Biochemist: The target is a bacterial YcfA family protein: MSQADKLLAKILSGTSDKNIAFEQLCQLLIKLGFDERIRGSHHIYTKDGIEEILNLQPKQGKAKAYQVKQVREVILKYELGEQDESAL

The starting minibinder is: SLKRYQMAIIAKYGKEVSMEVVEEEFRKQGLSFDLEKVRIKEGKIDEDGDEIPMIITIPVVSKDAKAVERAAERIEARLGKDYPVVVNLRRIQ

Here is the predicted structure of the unmutated complex.
Amino acid sequence: MSQADKLLAKILSGTSDKNIAFEQLCQLLIKLGFDERIRGSHHIYTKDGIEEILNLQPKQGKAKAYQVKQVREVILKYELGEQDESAL
Amino acid sequence: SLKRYQMAIIAKYGKEVSMEVVEEEFRKQGLSFDLEKVRIKEGKIDEDGDEIPMIITIPVVSKDAKAVERAAERIEARLGKDYPVVVNLRRIQ
Repeated sequence: MSQADKLLAKILSGTSDKNIAFEQLCQLLIKLGFDERIRGSHHIYTKDGIEEILNLQPKQGKAKAYQVKQVREVILKYELGEQDESAL
Repeated sequence: SLKRYQMAIIAKYGKEVSMEVVEEEFRKQGLSFDLEKVRIKEGKIDEDGDEIPMIITIPVVSKDAKAVERAAERIEARLGKDYPVVVNLRRIQ
């Protein structure tokens, strides 16, 4: 199980939203096929076919809890985690 | 050919984003947009005290990608004089 798969499982569980490393969340989104644009402290993620725009900013090296929740909701809404699961 | 774009204006919650500035910069580039298709997600301060920003999404249709890019850059620059603003522009299939 890759580090990205472990992080995805952690996010989907909803048990650690205040303790997700910001950089790891950003790398997960890139792995899930999001395009990244960095503007100052803003890391903006978009993907074709996905309505939502994910705007992430770090808080002392960690993602903010609401950002982790937004990412989880997008992953579930568009079934992005199921595609990664089949790759194993 | 005619292309579709998503322009997103990201600002602090509670800020009044001037749509007059947005309309003026579109007009300068020969562009228009449909106000009825503008979407606004209001921001707030969450229970942890973290700011959730406001996001305004404007669908744009144009044959001129550079005009859309110039409009986005000028909107960000003009609104950004008054408060922190980020404008993200993405071409949609």

Structural biologist: All structures and binding outcomes here are computed predictions, not measurements.

Biochemist: Binder Asn88 sits on a strand, against target Ile44. What does N88D do?

Structural biologist: Predicted affinity rises, making this the best design so far. Asp88 keeps the Ile44 contact and adds a salt bridge to target Arg37. The likely benefit is a complementary charge with almost no change in shape.

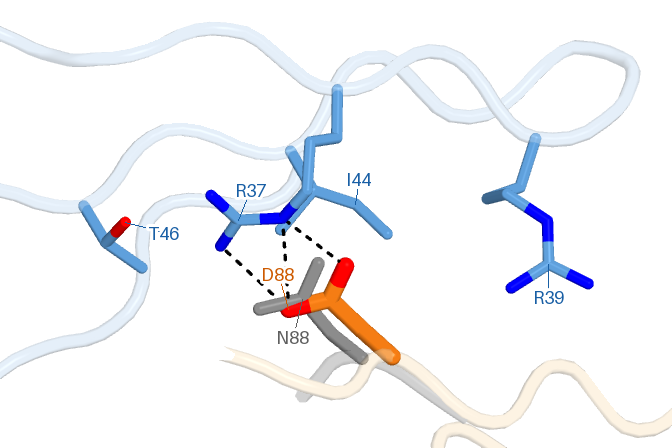
N88D with target Arg37, Arg39, Ile44 and Thr46; the old side chain is gray, the new one orange and target residues blue. Only one of the repeated predictions is pictured each time, with dashes for its possible hydrogen bonds; only those that persist from model to model count as bonds in the text.

Biochemist: Building on that, what about V60I, at a strand position with no steady target contact?

Structural biologist: Predicted affinity is about the same, so Val60 stays. Ile60 also lacks a steady contact, which may explain why the extra carbon matters little.

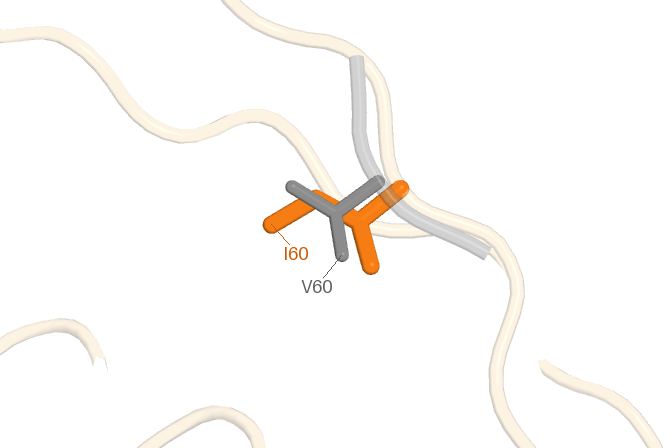
V60I, with no target residue close enough to draw.

Biochemist: And Y5F/L89V? On the binder's strands, Tyr5 has no lasting partner and Leu89 only grazes target Arg37.

Structural biologist: The prediction is essentially level, and neither is kept. Val89 makes a backbone hydrogen bond to Arg37, with no evident net benefit, while Phe5 stays unengaged.

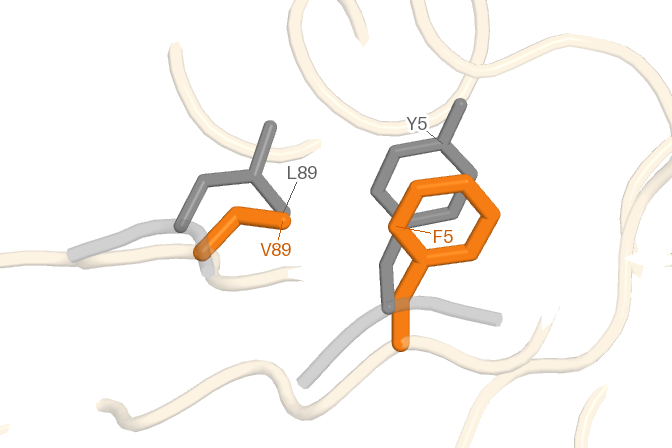
Y5F/L89V, with no target residue close enough to draw.

Biochemist: Q6A/D88N shortens a strand glutamine lying against target Ile53 and neutralizes the aspartate paired with target Arg37. How does it fare?

Structural biologist: It comes out behind in the prediction. Ala6 no longer reaches Ile53, and Asn88 touches target Ile44 without the salt bridge. That fits the earlier preference for aspartate, though both losses may contribute.

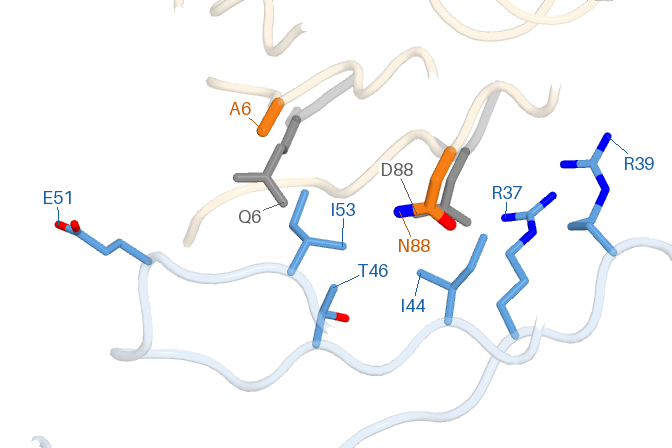
Q6A/D88N with target residues including Arg37, Ile44 and Ile53.

Biochemist: V86Y/D88T replaces that same aspartate along with binder Val86, which rests on target Arg39 and His42. What happens?

Structural biologist: The modelled interaction gets weaker. Tyr86 keeps both partners and Thr88 still meets target Ile44, but the Arg37 salt bridge is gone. The missing charge is a plausible cause, although the bulkier tyrosine could also matter.

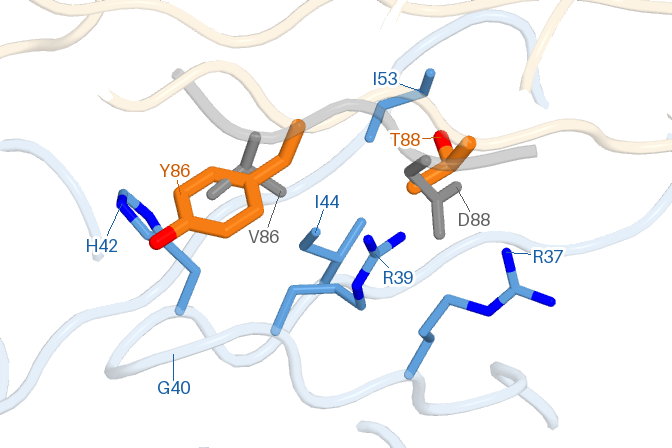
V86Y/D88T with target residues including Arg37, Arg39, His42 and Ile44.

Biochemist: What about Q6Y/E76W? Binder Gln6 touches target Ile53, and Glu76, on a binder helix, forms a salt bridge with target Arg39.

Structural biologist: Predicted affinity falls. Tyr6 has no steady contact, and Trp76 lies against Arg39 but cannot balance its charge. Either loss could be responsible.

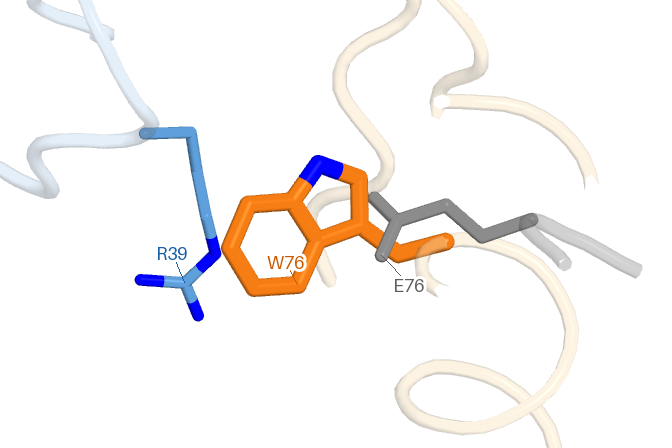
E76W with target Arg39.

Biochemist: Take D48N/E51D/I92V. In the binder, loop residue Asp48 forms a salt bridge with target Lys18, strand residue Glu51 has a backbone hydrogen bond to target Tyr66, and loop residue Ile92 has no steady partner.

Structural biologist: The predicted effect is positive, and all three carry forward. Asn48 hydrogen-bonds to Lys18, Asp51 keeps the backbone bond, and Val92 brushes the target's Asp48. These contacts don't clearly explain the gain or single out one substitution.

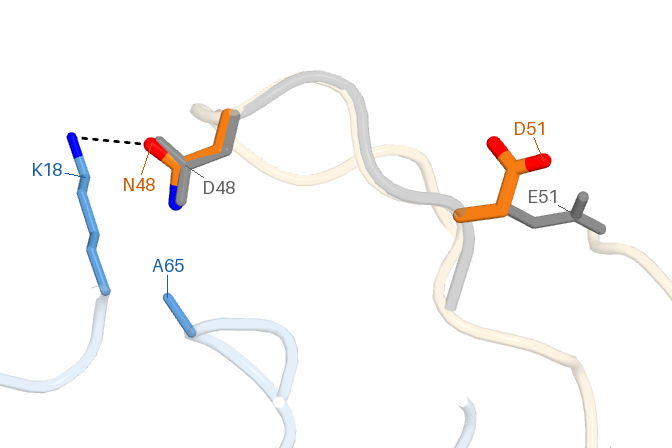
D48N/E51D with target Lys18 and Ala65.

Biochemist: Binder Pro53 sits in a loop, against target Tyr66. What does P53V do?

Structural biologist: Predicted affinity falls sharply. The variant cannot be reliably placed on the target, so its contacts are unknown. Proline restricts the backbone and may hold this loop in shape for Tyr66.

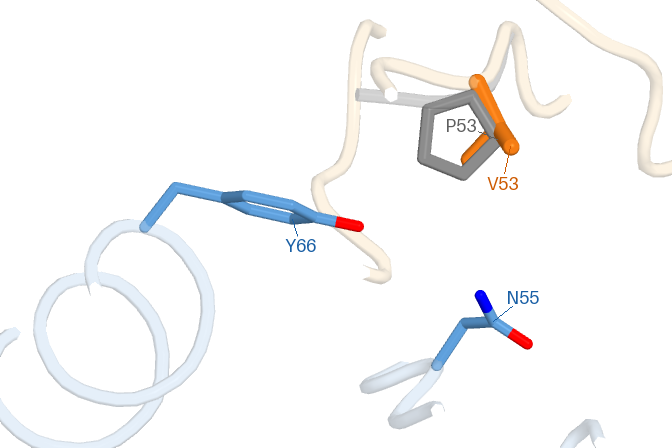
P53V laid onto the earlier design's pose, with target Asn55 and Tyr66.

Biochemist: And V87D/R90A, on the strand carrying Asp88? Binder Val87 has a backbone hydrogen bond to target Arg39. Binder Arg90 forms a salt bridge with target Asp48 and touches target Thr46 and the like-charged Arg37.

Structural biologist: This pair is expected to reduce affinity. Asp87 makes a backbone hydrogen bond and a salt bridge with Arg37, but Ala90 loses all the arginine's contacts, and neighboring interactions shift. The new charge pair apparently doesn't compensate.

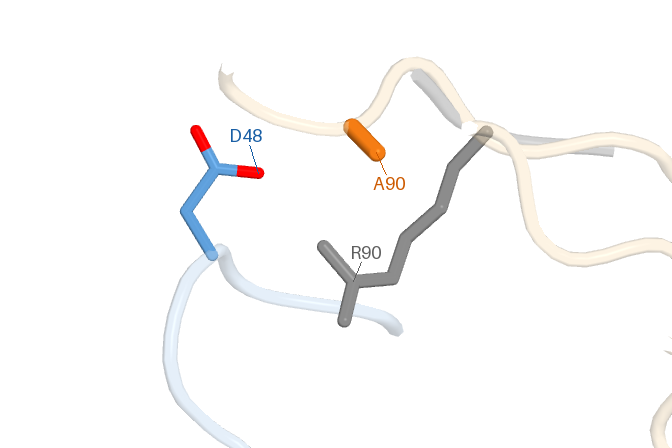
R90A with target Asp48, the old binder laid onto the new pose.

Biochemist: K41R/Y83I changes a strand lysine and a loop tyrosine, neither in steady contact with the target. Any effect?

Structural biologist: The modelled interaction gets stronger, giving a new best design so far. Binder Arg41 hydrogen-bonds to the backbone of target Ile53, binder Gln93 now meets target Asp48, and Ile83 remains unengaged. Arginine's longer reach may help, but its effect isn't isolated.

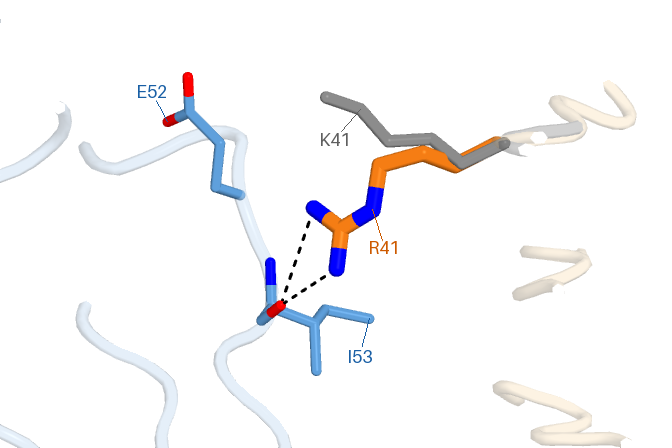
K41R with target Glu52 and Ile53.

Biochemist: How about V86I/R90M? The valine lies on target Arg39 and His42, and the arginine on target Arg37, Thr46 and Asp48.

Structural biologist: The predicted effect is negative. Ile86 retains both partners, whereas Met90 keeps only Thr46, and binder Gln6 leaves target Ile53. Losing the Asp48 salt bridge may outweigh any relief from repulsion with Arg37.

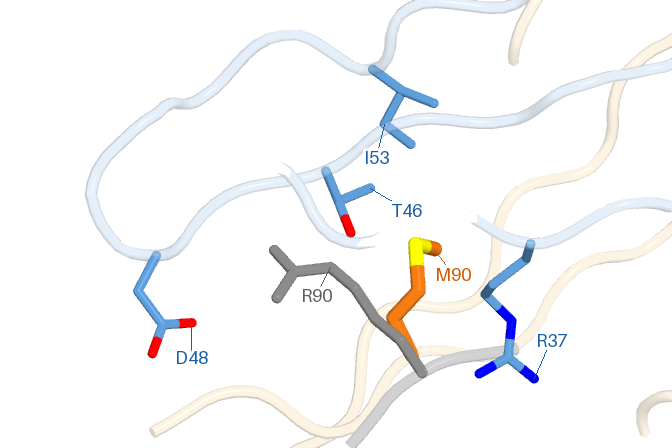
R90M with target Arg37, Thr46, Asp48 and Ile53.

Biochemist: In L35R/T57V, the loop leucine has no steady contact and the strand threonine just grazes target Ile53. What is the result?

Structural biologist: It comes out ahead in the prediction, and both are kept. Val57 settles against Ile53, while Arg35 finds no steady partner. Swapping threonine's hydroxyl for a methyl plausibly suits that hydrophobic neighbor, though Arg35 could contribute indirectly.

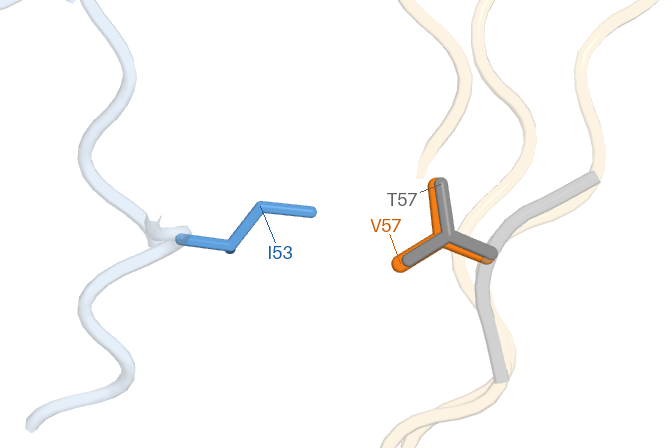
T57V with target Ile53.

Biochemist: Binder Ile10, on the first strand, nestles against target Ile44 and Asn55. What about I10S?

Structural biologist: The modelled interaction gets much weaker, and no dependable bound arrangement emerges. Small, polar serine probably cannot replace isoleucine's hydrophobic packing on the target's sheet.

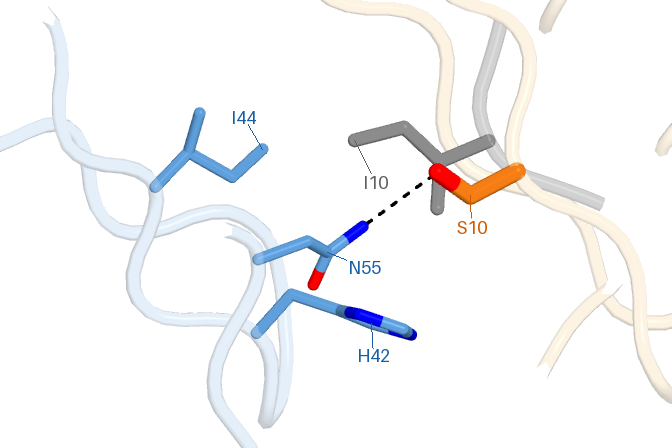
I10S with target His42, Ile44 and Asn55.

Biochemist: And I52E, where the binder's strand isoleucine leans on target Tyr66?

Structural biologist: Predicted affinity hardly moves, so Ile52 stays. Glu52 still touches Tyr66 and adds a hydrogen bond to target Gln70. The cost of taking water away from a charged group may offset that bond.

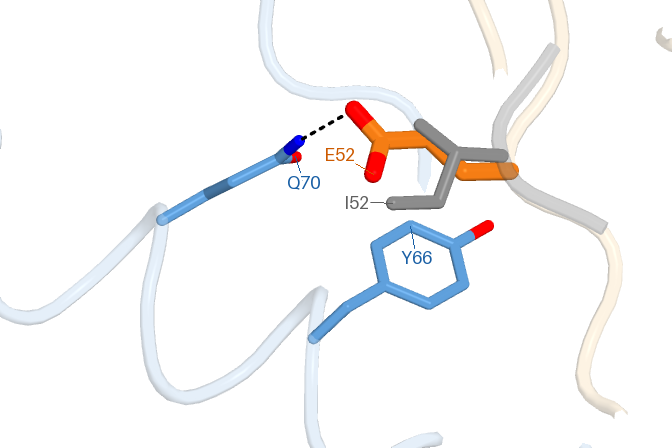
I52E with target Tyr66 and Gln70.

Biochemist: V86G/D88P replaces the valine against target Arg39 and His42 and the aspartate against target Arg37 and Ile44. What follows?

Structural biologist: Predicted affinity falls steeply. Gly86 only skims Ile44, Pro88 has no steady contact, and binder Val87 loses its backbone bond to Arg39. Glycine is flexible and proline lacks an amide hydrogen, so the pair probably disrupts the strand as well as removing useful side chains.

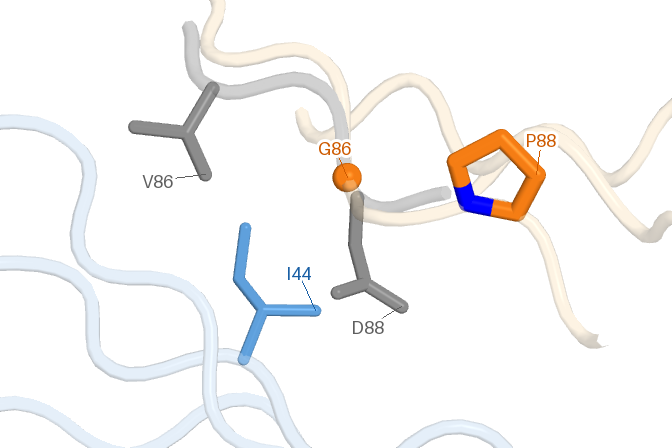
V86G/D88P with target Ile44, the old binder laid onto the new pose.

Biochemist: What of V87E/R90M? The valine has that backbone bond to target Arg39, and the arginine contacts target Arg37, Thr46 and Asp48.

Structural biologist: It comes out behind in the prediction. Glu87 makes its backbone bond to Arg37 instead, Met90 only brushes Asp48, and binder Val86 loses both partners. As with V87D/R90A, the strand seems to shift, and either substitution could be responsible.

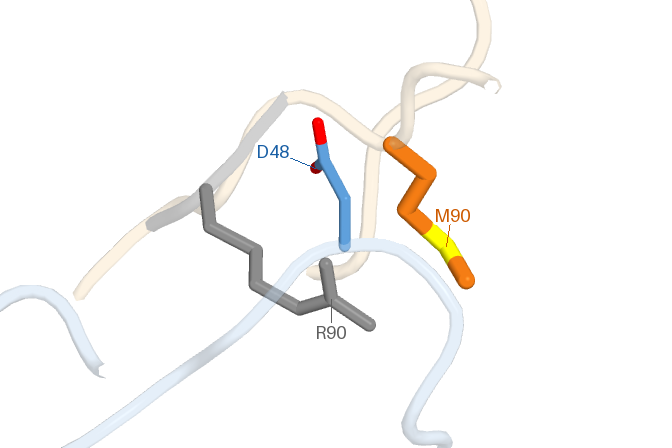
R90M with target Asp48, the old binder laid onto the new pose.

Biochemist: Which design is best overall?

Structural biologist: The one carrying L35R/K41R/D48N/E51D/T57V/Y83I/N88D/I92V. Its predicted affinity is far above the starting design's, and its interface is modelled with confidence: SLKRYQMAIIAKYGKEVSMEVVEEEFRKQGLSFDREKVRIREGKIDENGDDIPMIIVIPVVSKDAKAVERAAERIEARLGKDIPVVVDLRRVQ

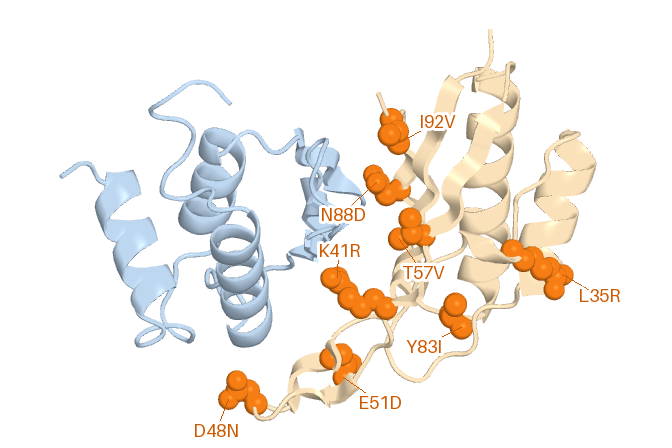
The final complex, with the target pale blue, the binder pale orange and side chains that differ from the start as orange spheres.

Biochemist: So what does this target want from a binder?

Structural biologist: The predictions favor an intact binder strand running beside target Arg37 and Arg39. On it, Val86 supplies nonpolar packing, Val87 a backbone hydrogen bond, Asp88 a negative charge for Arg37, and Arg90 a positive charge for target Asp48. Only N88D shows a predicted gain in isolation.

They also favor hydrophobic binder Ile10 against target Ile44, and Pro53 in the binder loop near target Tyr66. Support is less direct for an acid at binder position 76 facing target Arg39, and for binder Arg41 and Val57 beside target Ile53, because those positions change only alongside others.

The predictions argue against a small polar residue at binder position 10, replacing Pro53, removing the charge at 88 or 90, or putting glycine and proline into that strand. An extra hydrogen bond alone, as at 52 or 89, need not raise predicted affinity.